# Side-chain substitutions in a minibinder against a Bacteroidota tautomerase

Target tautomerase: MPLVRIDVVKGERSDKELAELADVIQEVLVKTFNAPPKDRYQIIHEHKKGLIKTLDTGLGYPRTNKIVILQITQQGRTRTQKQAMYEAMGKSLEKIGVPQTDLIISVSENTLEDGFLGLNKA

Starting minibinder, 92 residues: SFLRALLAVLKRLIRIAKRLLRRVRKSKVAKHDYYYYKAEYDNDYKNTNKFEAQLKKGPSPAEQAVILEDMTQVYGYLIRLIRVMRRKLAEQ

Folding the sequences together gives this model.
């Protein structure tokens, strides 16, 4: 498991574009986090214009309505794996129209005991 | 060297985890969590193999510091994985 929340602005992407966005995010996680291909848990949240509030932490980065905020809960990934994931995510999403300055990623860790996949016996 | 000694420890933990994972797969109750533990095991195993390959290349001091940090994380992940599997098997 990683569990991924994908927060975007409503009206900026078609359903097809949202599906592509989620697919690319999953491909990056499979490659950089060694996520099993069948281990996909994603939630796409669309927000009305104006309900995602972002500044740039003084970095001089333009934020646009193409903004993508990823919250990834993951288990047992190294600093090197995370850095590789940030780079690959930025490059891969840029290819499908997400400026790298519109990508924000927050990673948190849970433990093997902090999850339940339904039957908890599988 | 210290990094090679730590690699040997990781390899030993990998062997312990592999034996436990096989027991989880065969357990009537614990088998339901098998793929959850296997996902962590596979990543830790793959990282451990990567560390061995990196150490053979004669890494610079800066590269060694990054490797050490990652190895330290994998050590913790393996200890936690082993502890969780032992606990689950004991619930039989």
């Amino acid at each position: 498991m990683p569990l991924v929340r994908i927060d975007v602005v409503k009206g900026e992407r078609s359903d097809k574009e949202l599906a592509e966005l989620a697919d690319v995010i999953q491909e990056v996680l499979v490659k950089t986090f060694n996520a099993p291909p069948k281990d996909r848990y994603q939630i796409i949240h669309e927000h009305k214009k104006g309900l995602i509030k972002t500044l740039d932490t003084g970095l001089g980065y333009p934020r646009t309505n193409k903004i993508v905020i990823l919250q990834i809960t993951q288990q047992g990934r190294t600093r090197t794996q995370k850095q590789a994931m940030y780079e690959a995510m930025g490059k891969s999403l840029e290819k499908i129209g997400v400026p790298q300055t519109d990508l924000i990623i927050s990673v948190s860790e849970n433990t093997l005991e902090d999850g339940f996949l339904g039957l908890n016996k599988a | 060297s210290f990094l090679r000694a730590l690699l040997a420890v990781l390899k030993r933990l990998i062997r312990i985890a592999k034996r436990l994972l096989r027991r989880v797969r065969k357990s009537k109750v614990a088998k339901h969590d098998y793929y959850y533990y296997k996902a962590e095991y596979d990543n830790d195993y793959k990282n451990t193999n990567k560390f061995e390959a990196q150490l053979k290349k004669g890494p610079s001091p800066a590269e060694q510091a990054v490797i050490l940090e990652d190895m330290t994380q994998v050590y913790g992940y393996l200890i936690r994985l082993i502890r969780v599997m032992r606990r689950k098997l004991a619930e039989q």

The site consists mostly of target loops: Asn34 and Pro36, the stretch from Gln75 that enters a helix at Arg79–Gln81, and the region from strand residue Glu109 to Leu117. It is largely polar, with hydrophobic surface at Leu112 and Leu117. The binder meets it with helices 2 and 3. All structures and binding outcomes here come from computation rather than measurement.

Each step modifies the parent sequence, meaning the best design so far, and is compared with it. Substitutions are always in the binder and carry forward only when the prediction improves.

## 1. His32Gln + Asn43Tyr

Predicted affinity is lower with this pair of helix 2 substitutions. Binder Asn43 hydrogen-bonds to target Asn34, Gln81 and the Gly76 backbone. Tyrosine gives up those bonds, instead bonding to target Arg77 and resting against Gly76. Gln32 gains backbone hydrogen bonds to target Leu117 and Gly118, which histidine lacks. Losing the asparagine network may outweigh that gain, though the two effects are not separated.

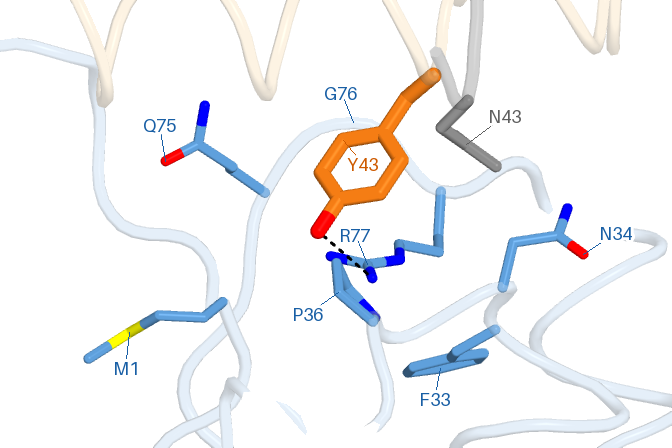
Asn43Tyr near target Asn34, Gly76 and Arg77, with the old side chain gray, the new one orange and target residues blue. These views use one predicted model apiece and draw its polar contacts as dashes; the discussion ignores those that don't recur across predictions.

## 2. Gln73Asp

This helix 3 substitution is predicted to be neutral. Like glutamine, aspartate lies against target Thr78 and hydrogen-bonds to the Arg79 backbone. Either side chain can accept a bond from a backbone NH, which may explain why the shorter, charged one serves about as well.

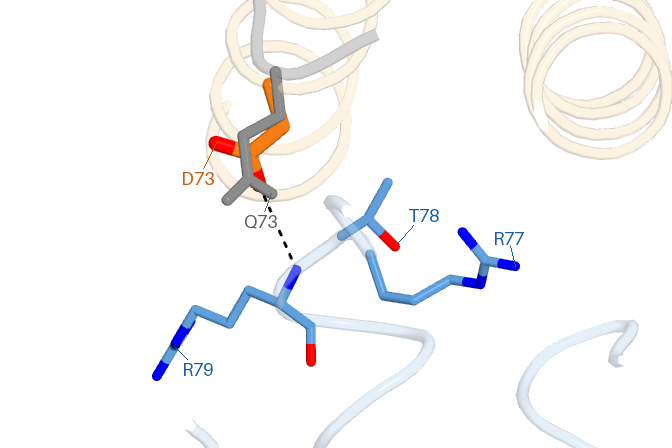
Gln73Asp with target Arg77, Thr78 and Arg79.

## 3. Asp70Ile + Arg80Gln

The variant is far less likely to bind, by the model. Both positions lie in helix 3. Binder Asp70 hydrogen-bonds to the side chain and backbone of target Thr80, near the start of a helix, where exposed NH groups suit a carboxylate. Isoleucine cannot form these bonds and retains only the contact with target Thr78. Gln80 loses the arginine's salt bridge to target Glu109 and its contact with Thr111. Either loss could contribute.

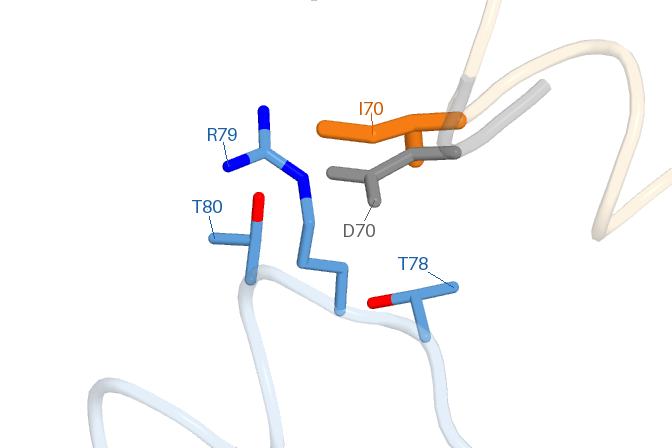
Asp70Ile with target Thr78, Arg79 and Thr80.

## 4. Glu69Trp

Predicted affinity is essentially unchanged. On helix 3, a salt bridge to target Arg79 gives way to a tryptophan lying against the same residue. Aromatic rings pair well with arginine, so one interaction may compensate for the other. Binder Glu40 also loses its salt bridge to target Arg77, with no evident net cost.

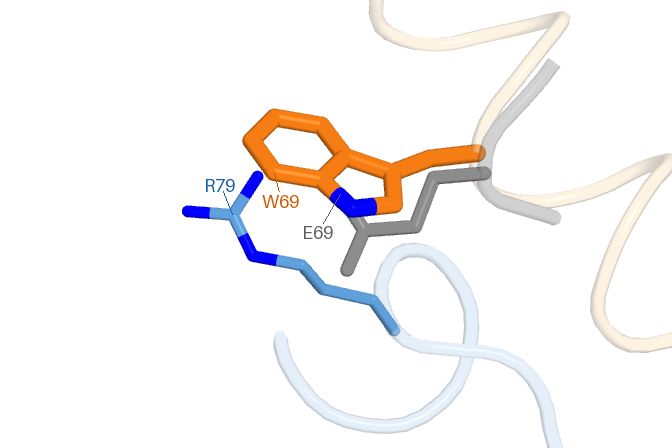
Glu69Trp beside target Arg79.

## 5. His32Phe + Asp33Tyr

These helix 2 substitutions are predicted to be harmless, without being helpful. Where His32 only grazes target Asn120, phenylalanine settles against Leu119, Asn120 and Lys121. Tyr33 brushes target Phe116, whereas aspartate has no lasting contact. Extra aromatic surface at this edge of the site appears to add little.

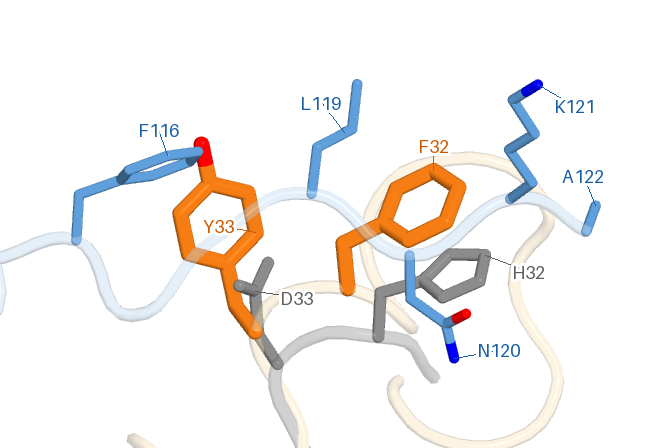
His32Phe + Asp33Tyr near target Phe116 and Leu119–Ala122.

## 6. His32Trp + Asn43Glu

This pair is predicted to be strongly deleterious. The model cannot place the binder reliably, so the new contacts are unknown. Glutamate is longer than asparagine, is charged and cannot donate a hydrogen bond, so it may disrupt the helix 2 network with target Asn34, Gly76 and Gln81. An effect of the bulky Trp32 cannot be excluded.

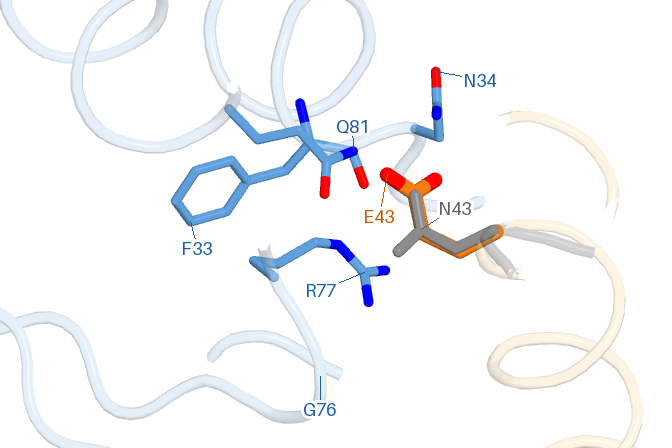
Asn43Glu, with the variant overlaid on the earlier design's pose, near target Asn34, Gly76, Arg77 and Gln81.

## 7. His32Phe + Arg80Tyr

The variant is about as likely to bind as the parent sequence, by the model. On helix 3, Tyr80 trades the salt bridge to target Glu109 for a hydrogen bond to Glu113 and packing against Thr111 and Leu112. Binder Tyr77 picks up a bond to target Glu109, and Phe32 lies along target Gly115–Leu117. The salt bridge thus seems replaceable, at least when other contacts form.

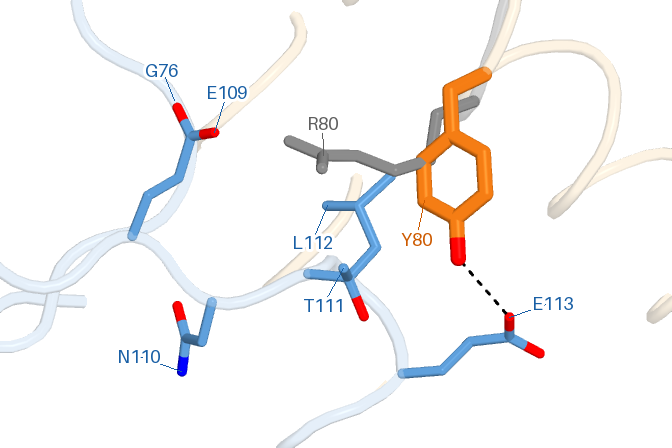
Arg80Tyr with target Glu109, Thr111, Leu112 and Glu113.

## 8. Asp33Leu + Tyr36Lys + Glu40Gln + Tyr77Gly

Together these substitutions are predicted to be neutral. On helix 2, Tyr36 bonds to target Gln75 and covers Leu112 and Leu117; lysine instead reaches the backbone of Leu112 and Gly115. Gln40 drops the salt bridge to target Arg77 and touches Gln75 and Leu112, while position 33 stays clear of the target. On helix 3, Gly77 loses the tyrosine's contacts with target Gly76 and Arg77. Gains and losses may be cancelling.

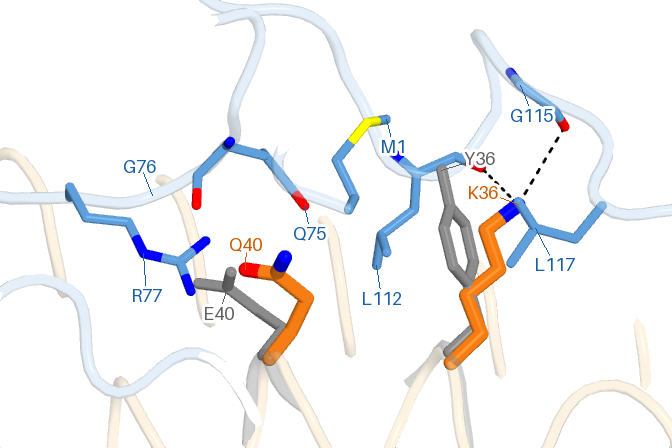
Tyr36Lys + Glu40Gln among target Gln75, Arg77, Leu112, Gly115 and Leu117.

## 9. Asp33Leu + Asn43Arg + Lys46Tyr + Gln73Tyr

Predicted affinity falls sharply, and no trustworthy binding mode emerges. In the parent sequence, binder Asn43 and Lys46 meet target Asn34, and binder Gln73 bonds to the target Arg79 backbone. Larger side chains could crowd these spots, and Arg43 would bring a positive charge near target Arg77. These explanations are tentative, and no single substitution can be blamed.

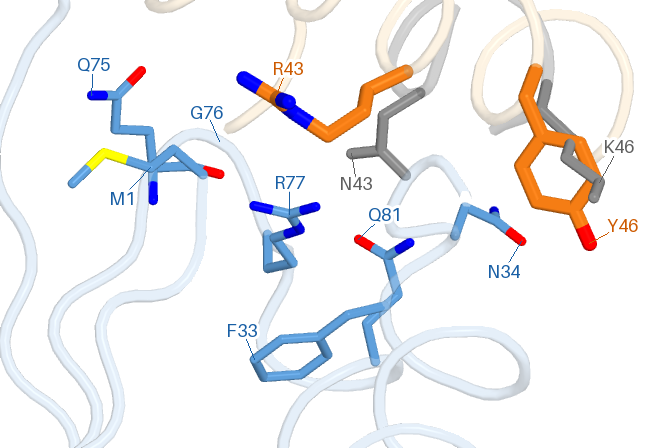
Asn43Arg + Lys46Tyr near target Asn34, Gly76, Arg77 and Gln81.

## 10. Val29Ala

The substitution is predicted to be harmless and brings no gain. Position 29 is in a binder loop, where neither valine nor alanine keeps a contact with the target, so trimming it has little to disturb.

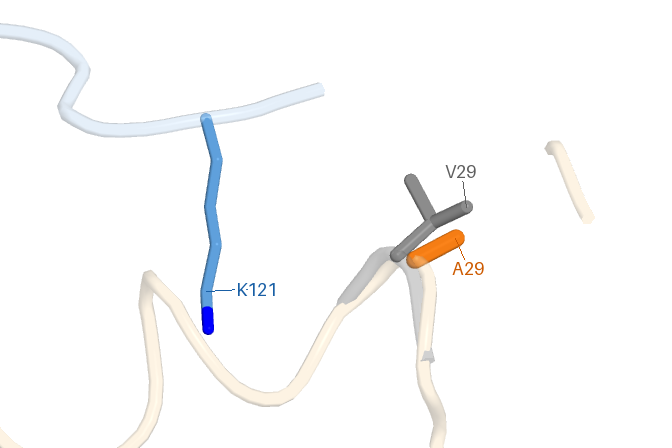
Val29Ala shown with target Lys121.

## 11. Asp44Gln

This helix 2 substitution is predicted to destabilize the complex. Aspartate scarcely reaches target Gly76, whereas the longer glutamine bonds to Gln81 and the Phe33 and Asn34 backbone, and leans on Arg77. However, the binder shifts, and its Tyr36 and Glu40 both leave target Leu112. The new polar bonds may come at the price of that hydrophobic packing.

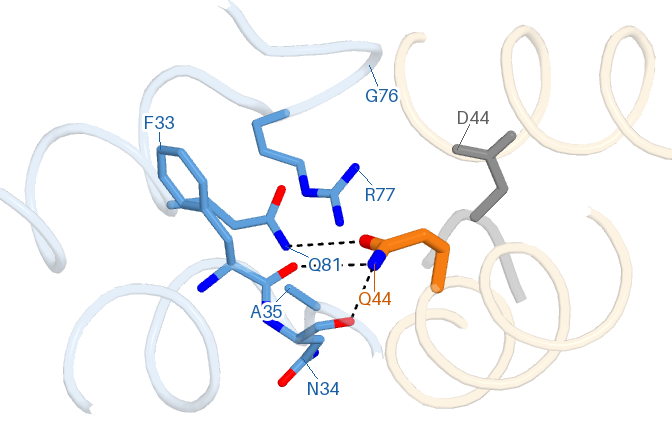
Asp44Gln with target Phe33, Asn34, Arg77 and Gln81.

## 12. Lys31Met + Tyr36Phe + Asn43Tyr + Asp44Asn

The combination, all in helix 2, is predicted to be very harmful. The binder moves, and Tyr43 again engages target Arg77 in place of the bonds to Asn34, Gly76 and Gln81. Phe36 sits against target Met1, Gly115 and Leu117, away from Leu112, while Met31 and Asn44 make no stable contact. The result fits a need for asparagine at binder position 43, without isolating it.

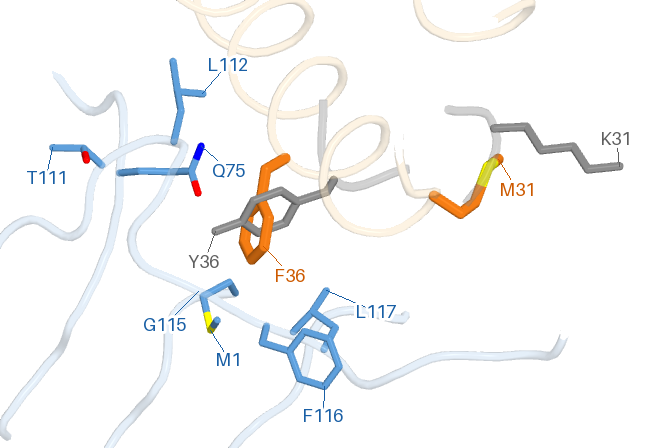
Tyr36Phe + Lys31Met with target Met1, Gln75, Gly115 and Leu117.

## 13. Tyr37Phe + Tyr77Phe

Predicted affinity is higher, and this variant becomes the parent sequence. Each substitution removes a hydroxyl. On helix 2, Phe37 packs against target Leu112, where Tyr37 has no persistent contact. On helix 3, Phe77 still covers target Gly76 and Arg77 but no longer bonds to the Arg77 backbone.

Elsewhere, binder Tyr36 leaves target Leu112 and loses its bond to Gln75, and binder Lys88 reaches target Glu113. Plain rings may be easier to bury here, although neither substitution is tested alone.

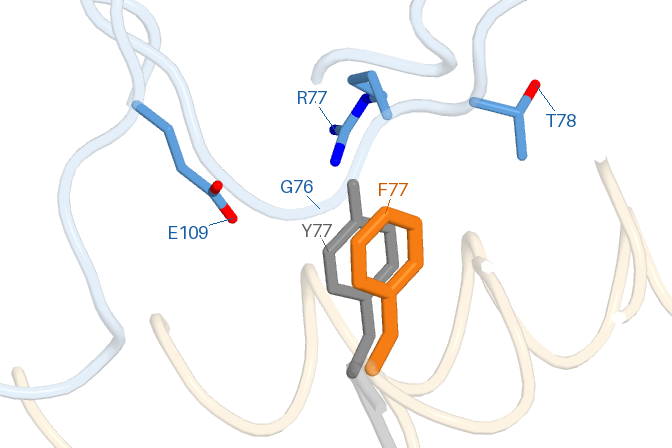
Tyr77Phe with target Gly76, Arg77, Thr78 and Glu109.

## 14. Lys88Tyr

The model treats this helix 3 substitution as neutral. Lysine forms a salt bridge with target Glu113, and tyrosine finds no regular partner. The bridge probably matters little, perhaps because binder Arg87 already pairs with that glutamate.

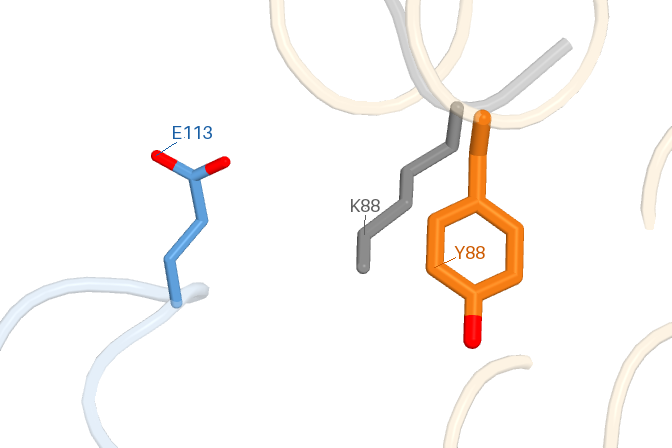
Lys88Tyr near target Glu113.

## 15. Tyr36Lys + Thr48Val + Asn49Ala + Gln73Asp

This set is predicted to stabilize the complex and is carried forward. Binder Tyr36 rests on target Met1, Gly115 and Leu117; lysine exchanges that packing for a hydrogen bond to the Leu112 backbone, a natural partner for its amino group. Asp73 preserves the glutamine's contacts, and binder Phe77 extends onto target Thr78.

Positions 48 and 49 do not touch the target before or after, though alanine may steady helix 2. Lys36 is a plausible contributor, but it also appears in the neutral step 8, and the gain belongs to the set.

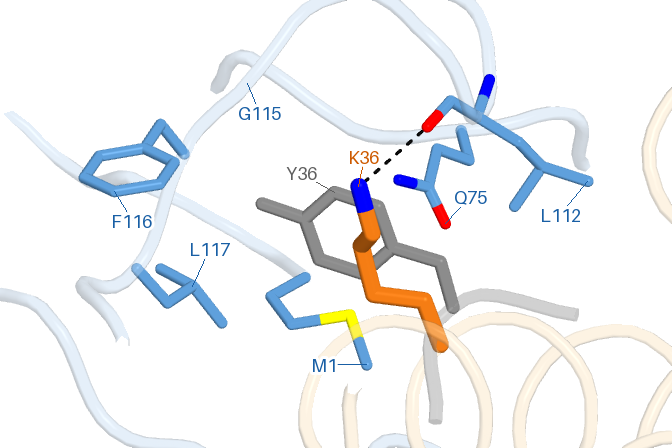
Tyr36Lys with target Met1, Leu112, Gly115 and Leu117.

## 16. His32Asp

Predicted affinity stays about the same. Histidine and aspartate both touch target Leu117 from helix 2. As with phenylalanine earlier, this edge position seems fairly indifferent to side-chain chemistry.

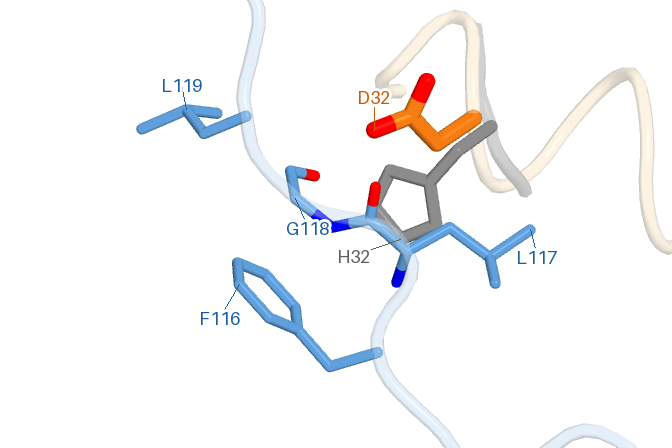
His32Asp beside target Phe116–Leu119.

## 17. Glu40Gln

This helix 2 substitution is predicted to be beneficial and is kept. Glutamate forms a salt bridge with target Arg77. Glutamine instead touches target Gly76 and hydrogen-bonds to its backbone, while staying against Leu112. A neutral amide can donate a hydrogen bond and is probably cheaper to bury beside leucine. In step 8 the same substitution forms no such bond and its set is neutral, so the benefit may depend on neighboring residues.

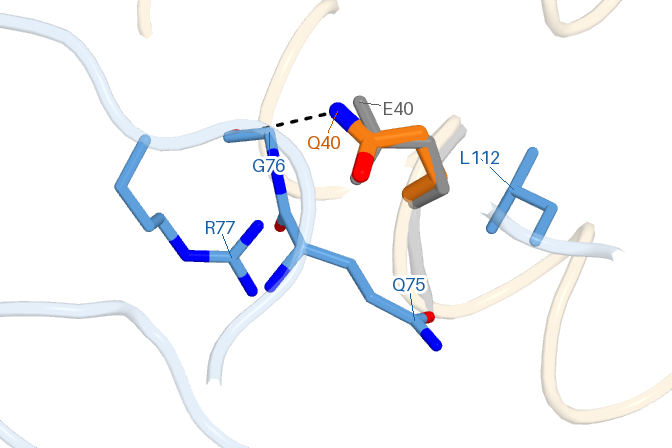
Glu40Gln with target Gln75, Gly76, Arg77 and Leu112.

## The resulting design

The best design is that of step 17, combining Tyr36Lys + Tyr37Phe + Glu40Gln + Thr48Val + Asn49Ala + Gln73Asp + Tyr77Phe. Its interface is modelled with confidence, and its predicted affinity is far higher than that of the starting design.

Final sequence: SFLRALLAVLKRLIRIAKRLLRRVRKSKVAKHDYYKFKAQYDNDYKNVAKFEAQLKKGPSPAEQAVILEDMTDVYGFLIRLIRVMRRKLAEQ

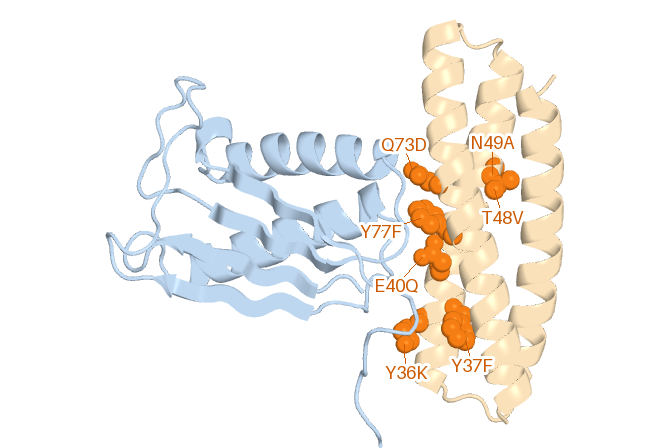
The final complex, with the target pale blue, the binder pale orange and side chains that differ from the start as orange spheres.

## What the predictions favor

The predictions favor compact polar groups facing the target's Gly76–Gln81 stretch. Binder Asn43 links target Asn34, Gly76 and Gln81, supported by binder Asn47. Binder Asp70 bonds to target Thr80, and binder position 73 takes aspartate or glutamine against the Arg79 backbone. Neutral glutamine at binder position 40 is the only individually demonstrated gain in predicted affinity.

Around target Leu112, the favored binder residues are hydrophobic Phe37 and Leu81, with Lys36 bonding to the backbone. Binder Phe77 covers target Gly76–Thr78. Salt bridges from binder Glu69, Arg80 and Arg87 remain, although aromatic replacements at 69 and 80 are tolerated. Binder positions 29, 32, 33 and 88 appear to offer little.

The predictions argue against lengthening binder Asp44 to glutamine, which adds bonds but displaces the binder, and against removing the polar contacts of Asp70 and Arg80 together. Larger or charged residues at binder position 43 are also best avoided: every variant carrying one is predicted to bind less well, though always in the company of other substitutions.